User: The binder covers a patch of strands and nearby loops on an N-acetyltransferase from Chloroflexota. It is a nanobody, and both chains are numbered sequentially rather than by an antibody scheme.

Target: MDSEQIEVKNNPEKNRFEVILGDQIAMVQYMIAGKNIVFTHTEVPPEFEGKGIAGKMARVALDFAKDEGYRVQALCPFIAAYVRRHPEYQTITWGY

Starting nanobody: EVQLVESGGGLVQAGGSLRLSCVASGINLELSLNAWYRQPPGNERDWVATIYESQTRYADSVKGRFTVSRDNAKNTLYLQMNSLEPEDTATYYCWDLQEEIWGQGTLVTVSS

Predicted structure:
């Protein structure tokens, strides 16, 4: 399954972006504090690796932050690394 | 001169409990978002818990066993850890959003 067919959903009740395929879930956890969004944890099942799912979740989450006007705190290592490789999100991310 | 200093770590047997403290100076924790992270030996830092106002969130691996809280009078963040397992062995760090700073860490070793 390629990343273009994967739907990333924001679950605000659980404060996470998620991809659910069957009984497996990948997610990016966050918490919102005023105008800040803090990305705290990313989890990707091994079965989802190598399919571009984690990168798509990062893009969807960061685009959400951009569209909503949040300042990003990239506390989890995956989102931090994604922002380092994608300069378009550095303008909304703390530490740049 | 802004600091976060963790304490309360140590050696404990599986099933035991510990309470970690993170004392802040130079900032007021009451209005901030704070987090606990842990770093198992040889691994990356892993999220444990976040607290902001009355909201708390926990990693699935610690839900029901760990509780994050703050004592605003003491400007101190706490992590109460119950039913400890060997997999909880790690250096525990606190973090503060206002200054984007980490503490120096406190080591927890859970023996089987």
């Amino acid at each position: 399954m390629d990343s273009e067919q994967i739907e990333v959903k924001n679950n605000p009740e659980k404060n996470r972006f998620e991809v659910i395929l069957g009984d497996q879930i990948a997610m990016v956890q966050y918490m919102i504090a005023g105008k800040n969004i803090v990305f705290t944890h990313t989890e990707v099942p091994p079965e989802f690796e190598g399919k571009g799912i984690a990168g798509k979740m990062a893009r969807v989450a960061l685009d959400f932050a951009k569209d909503e006007g949040y300042r990003v705190q990239a506390l989890c290592p995956f989102i931090a690394a994604y922002v380092r490789r994608h300069p378009e999100y550095q303008t909304i991310t703390w530490g740049y | 001169e802004v600091q976060l200093v963790e304490s309360g770590g140590g050696l404990v047997q599986a099933g035991g409990s510990l309470r970690l403290s993170c004392v802040a100076s130079g900032i007021n924790l009451e209005l901030s978002l704070n987090a606990w992270y842990r770093q198992p030996p040889g691994n990356e830092r892993d999220w444990v818990a976040t607290i902001y106002e009355s909201q708390t969130r926990y990693a699935d691996s610690v839900k029901g066993r760990f509780t994050v809280s703050r004592d605003n009078a003491k400007n101190t963040l706490y992590l109460q850890m119950n039913s400890l397992e060997p997999e909880d062995t790690a250096t525990y760090y606190c973090w503060d959003l206002q200054e984007e700073i980490w503490g120096q860490g406190t080591l927890v070793t859970v023996s089987s």

What holds them together?

Advisor: All structures and binding outcomes here are computed, not measured. The nanobody's Leu33 (CDR1) and Thr50, Tyr52 and Arg57 (CDR2) gather around target Met31. In CDR3, Trp95 covers target Val38 and Leu75, while Leu97 and Glu100 meet target Gln73. Framework Tyr37 and Trp47 flank target Thr40.

User: Taking that as the parent, is the L33A, Y52D mutant predicted to bind less well?

Advisor: Yes, far less well. Both original side chains rest on target Met31 and Ala33. A methyl group and a carboxylate probably cover that nonpolar patch poorly.

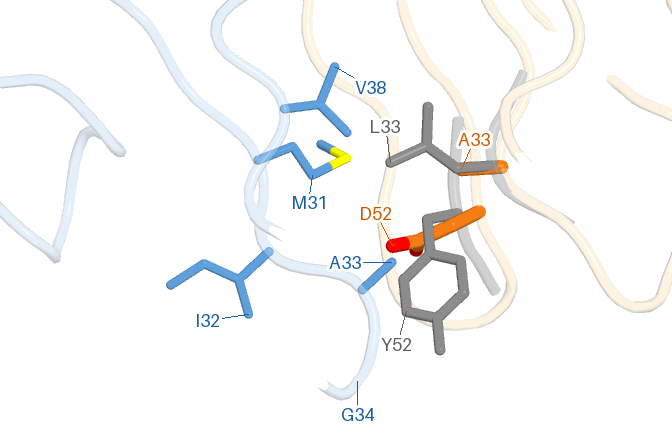
L33A and Y52D overlaid on the parent's pose near target Met31 and Ala33, with old side chains gray, new ones orange and target residues blue. These views use one predicted model apiece and draw its polar contacts as dashes; the text follows the consensus of the predictions, so the two can differ.

User: Is L33W with Q55V expected to keep, gain or lose binding?

Advisor: Likely to lose a great deal. Gln55 in CDR2 only grazes target Met31. Tryptophan may crowd Leu33's place, though no reliable pose emerges to show it.

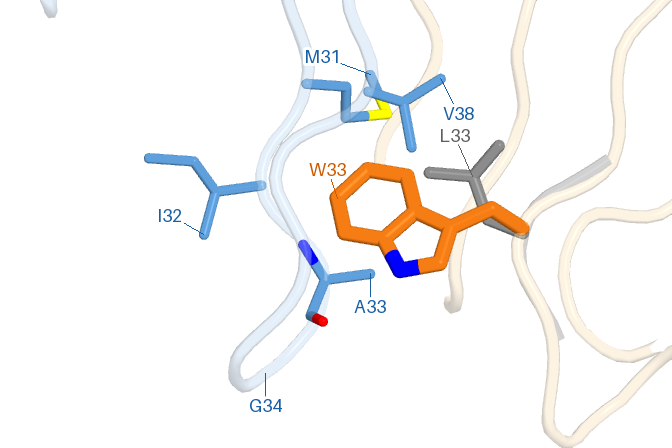
L33W overlaid near target Met31, Ala33 and Val38.

User: Assess whether L33F with L97F damages predicted binding.

Advisor: It does, severely. Leu97 fits against target Asn36 and Gln73, where a rigid ring might not, but the two substitutions' effects cannot be separated.

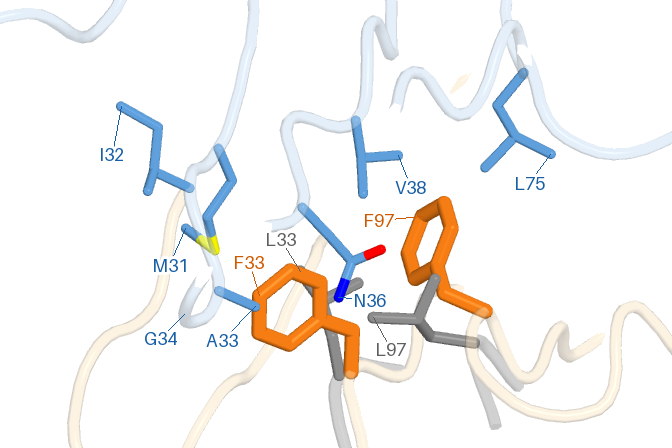
L33F and L97F overlaid near target Met31, Asn36 and Val38.

User: Do T50D and Y52D reduce predicted affinity?

Advisor: Yes, sharply. Both positions touch target Met31, and burying two negative charges against a methionine is probably costly.

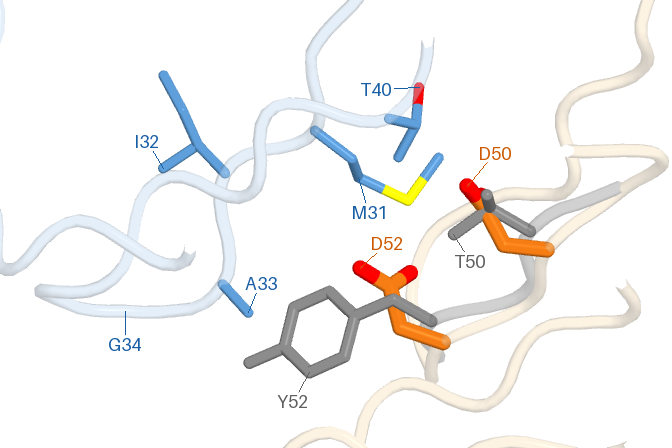
T50D and Y52D overlaid near target Met31 and Ala33.

User: Give a verdict on Q55P with W95F: tighter, looser or the same?

Advisor: Looser, in the model. Phenylalanine may cover target Val38 and Leu75 less fully than Trp95, or proline may bend CDR2.

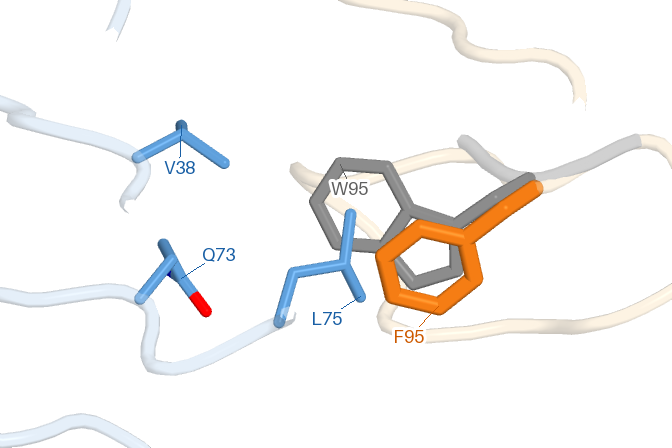
W95F overlaid near target Val38, Gln73 and Leu75.

User: Would L97N with E100K help or hurt?

Advisor: Hurt badly, by prediction. Asparagine makes Leu97's contact polar, and lysine reverses the charge of Glu100, which hydrogen-bonds to target Gln73 and Trp94. Either could matter.

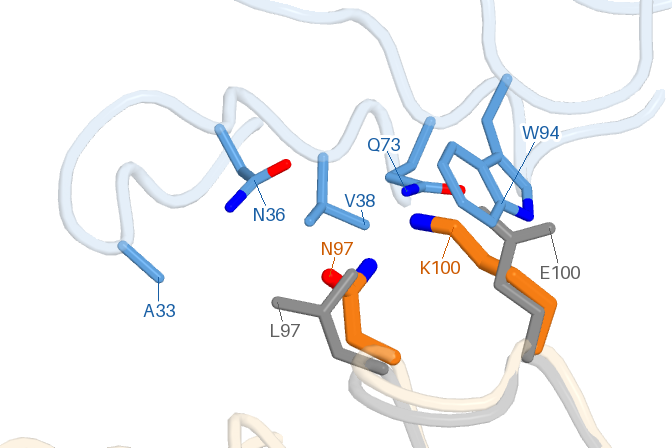
L97N and E100K overlaid near target Asn36, Gln73 and Trp94.

User: Does the L33I, T50K mutant bind less well in the model?

Advisor: Yes, much less. Isoleucine branches closer to the backbone than leucine, and lysine brings a long, charged chain. Both may disturb the fit around target Met31.

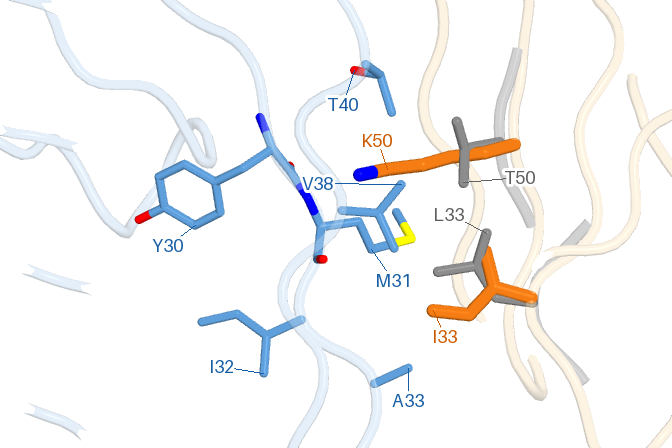
L33I and T50K overlaid near target Met31, Ala33 and Thr40.

User: Should N28T with E100P keep, gain or lose binding?

Advisor: Likely to gain, so this becomes the parent. Position 28 has no lasting target contact before or after. Pro100 gives up glutamate's hydrogen bonds but still lies against target Gln73 and Trp94, and framework Glu44 now reaches target Pro77. Proline may steady CDR3, although its contribution is not isolated.

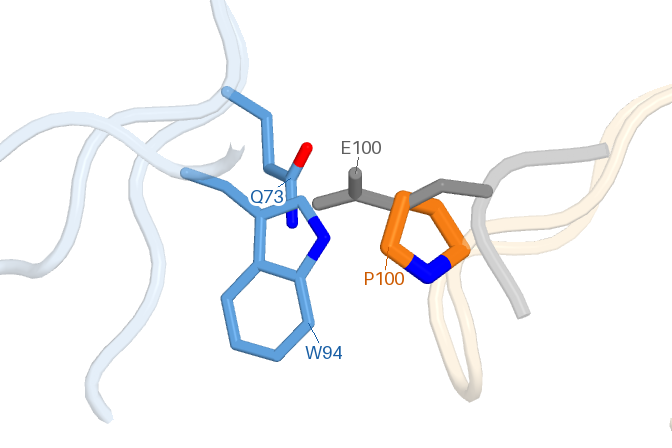
E100P beside target Gln73 and Trp94.

User: Do Y52S and L97E damage predicted binding?

Advisor: They do, heavily. Serine removes the ring over target Met31 and Ala33, while glutamate puts charge against target Asn36 and Gln73. Lost nonpolar contact is a plausible cause.

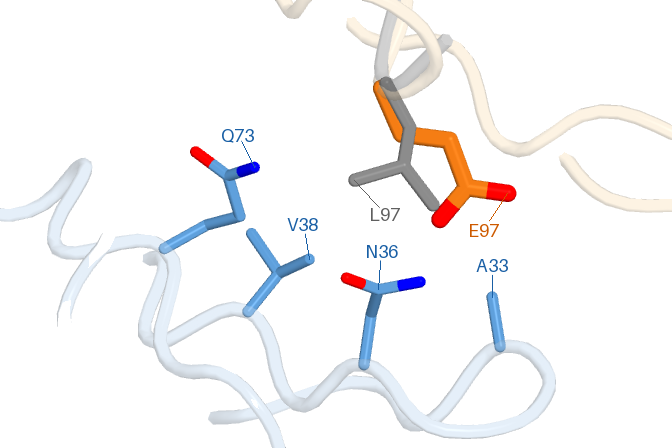
L97E overlaid near target Asn36, Val38 and Gln73.

User: Does L97P with P100D lower the expected affinity?

Advisor: Yes, greatly. Both parent residues touch target Gln73, and moving the proline could reshape that stretch of CDR3.

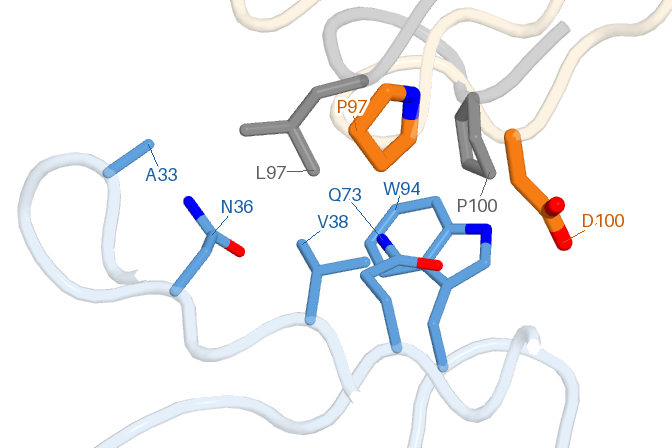
L97P and P100D overlaid near target Asn36, Gln73 and Trp94.

User: And L97P with P100L: tighter, looser or the same?

Advisor: Far looser, as modelled. Offering target Trp94 a nonpolar leucine instead of aspartate does not rescue a design carrying Pro97.

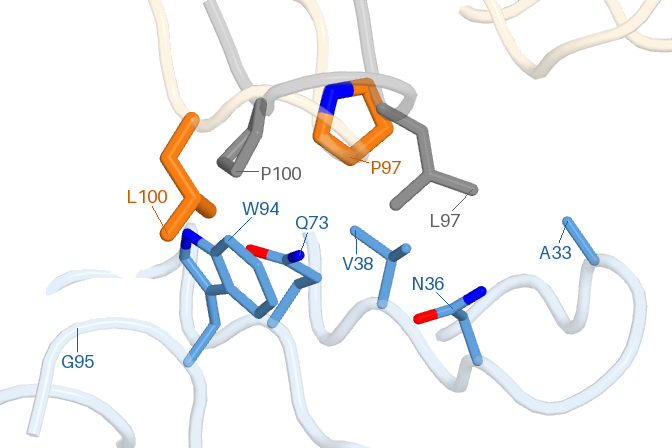
L97P and P100L overlaid near target Asn36, Gln73 and Trp94.

User: Would L33I with P100L help or hurt?

Advisor: A large loss is predicted. The parent's Leu33 touches target Met31, Ala33 and Val38, and Pro100 meets target Trp94. Both replacements remain nonpolar, suggesting that shape matters too.

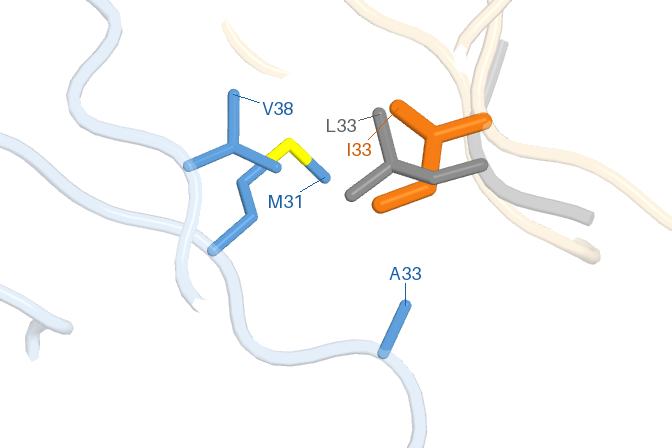
L33I beside target Met31, Ala33 and Val38.

User: Is R57L with P100E predicted to bind less well?

Advisor: Yes, far less well. Arg57 hydrogen-bonds to target Asn15 and the backbone of target Glu13, and touches target Lys14 and Met31. Leucine cannot make those bonds, but the same mutant undoes the proline substitution, so the cause is unclear.

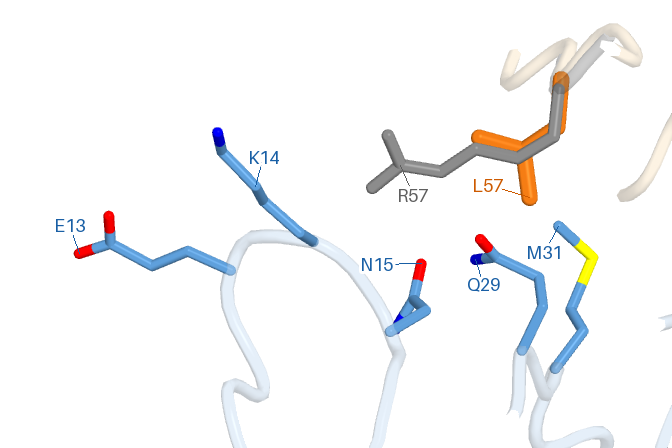
R57L overlaid near target Glu13, Asn15 and Met31.

User: Is Q55K with R57H expected to keep, gain or lose binding?

Advisor: Likely to gain, and both carry forward. Gln55 only brushes target Asn15, and Lys55 makes no stable contact. His57 keeps only the contact with target Met31, so arginine's hydrogen bonds appear dispensable. The contacts do not explain the gain.

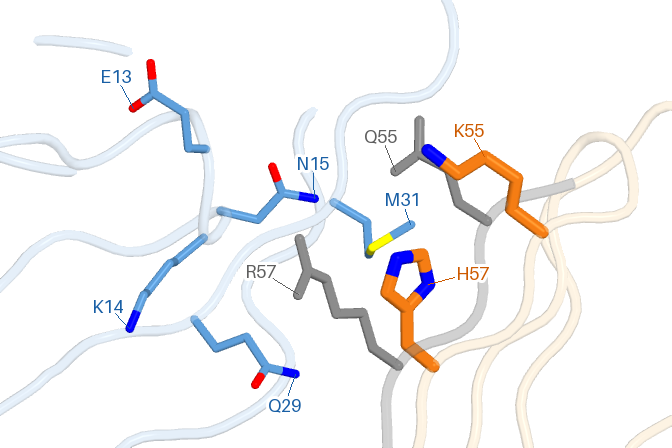
Q55K and R57H near target Glu13, Asn15 and Met31.

User: Assess whether Y52H with P100F harms modelled binding.

Advisor: It does, greatly. Tyr52 now rests on target Ala33, and histidine is smaller and more polar. Phenylalanine may also fit poorly where compact Pro100 meets target Gln73 and Trp94.

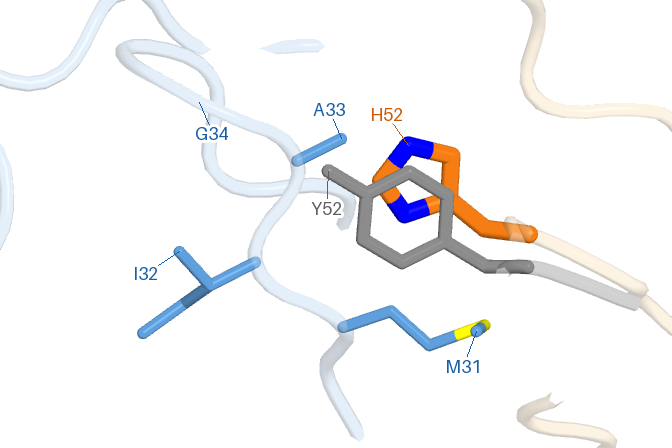
Y52H overlaid near target Met31 and Ala33.

User: Do Y52W and E99R reduce predicted affinity?

Advisor: Yes, steeply. Tryptophan may be too broad for tyrosine's place on target Ala33. Glu99 in CDR3 hardly reaches target Trp94, but its charge reversal could still contribute.

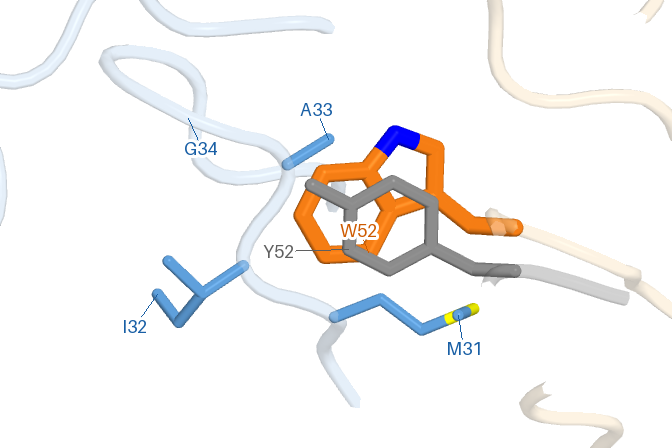
Y52W overlaid near target Met31, Ala33 and Gly34.

User: Your verdict on L33F with I51Y?

Advisor: Tighter, by prediction, making this the parent. Phe33 keeps leucine's contacts with target Met31 and Ala33, perhaps covering them more fully. Position 51 in CDR2 stays off the target. Thr50 loses contact with target Met31, and Pro100 with target Gln73. The earlier L33F loss may therefore reflect L97F, although the parent also differed.

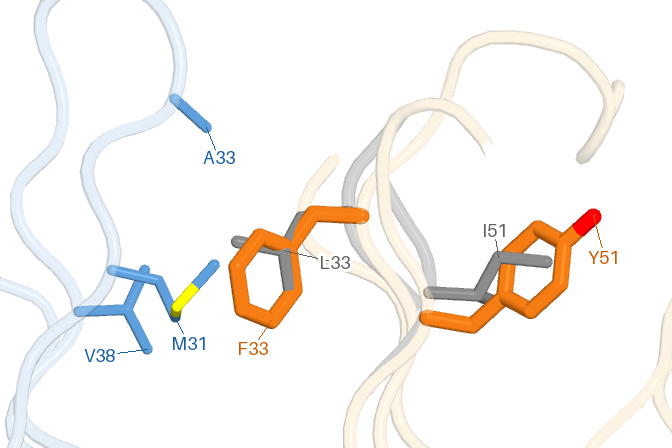
L33F and I51Y with target Met31, Ala33 and Val38.

User: Would F33D with L97G help or hurt?

Advisor: Hurt badly, the model suggests. Aspartate offers charge to nonpolar target Met31 and Ala33, and glycine leaves no side chain against target Asn36 and Gln73.

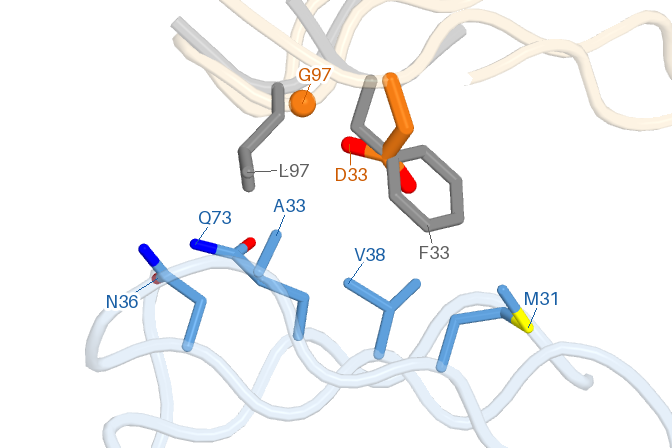
F33D and L97G overlaid near target Met31, Asn36 and Gln73.

User: Is the F33L, Y52R mutant expected to bind less well?

Advisor: Yes, far less well. Leucine served at position 33 in earlier parents, so suspicion falls more on arginine, which replaces the ring on target Ala33 with a flexible, charged chain.

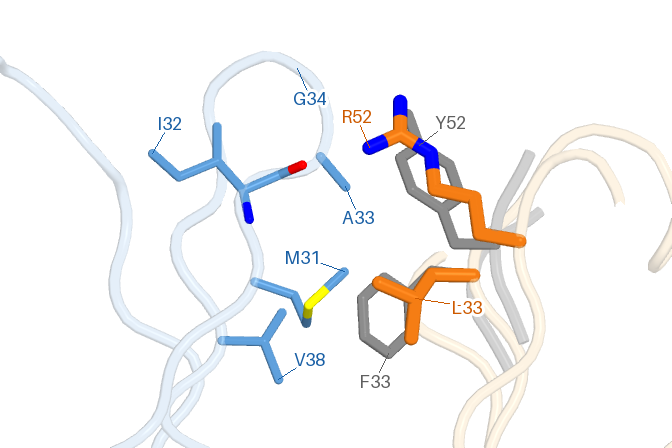
F33L and Y52R overlaid near target Met31 and Ala33.

User: Which design is best overall?

Advisor: The one carrying N28T, L33F, I51Y, Q55K, R57H and E100P. It is predicted to bind far better than the start, with a confidently modelled interface.

Final nanobody: EVQLVESGGGLVQAGGSLRLSCVASGITLELSFNAWYRQPPGNERDWVATYYESKTHYADSVKGRFTVSRDNAKNTLYLQMNSLEPEDTATYYCWDLQEPIWGQGTLVTVSS

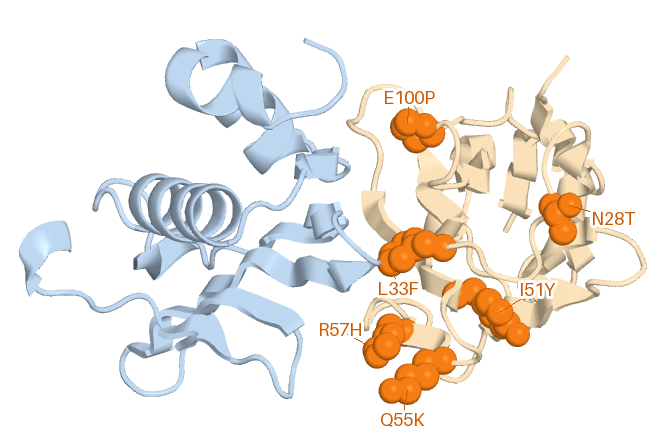
The final complex, with the target pale blue, the nanobody pale orange and side chains that differ from the start as orange spheres.

User: What does this target want from a binder?

Advisor: The predictions favor close, largely nonpolar contact, though paired substitutions leave individual credit uncertain. Target Met31 and Ala33 suit phenylalanine or leucine at binder position 33, with Tyr52 and His57 alongside. In CDR3, they favor Trp95 over target Val38 and Leu75, Leu97 against target Asn36 and Gln73, and Pro100 on target Trp94.

The framework contributes too. Tyr37 hydrogen-bonds to the backbone of target Thr40, Trp47 covers target Gln29, Thr40 and His41, Trp102 meets target Leu75, and Glu44 touches target Pro77. Binder Asp60 sits near the like-charged target Glu43, a possible weakness left untested.

The predictions argue against putting charge at binder positions 33, 50, 52 or 97. Every mutant replacing Tyr52, Leu97 or Pro100 fares far worse, whereas giving up the hydrogen bonds at positions 57 and 100 is compatible with better predicted binding.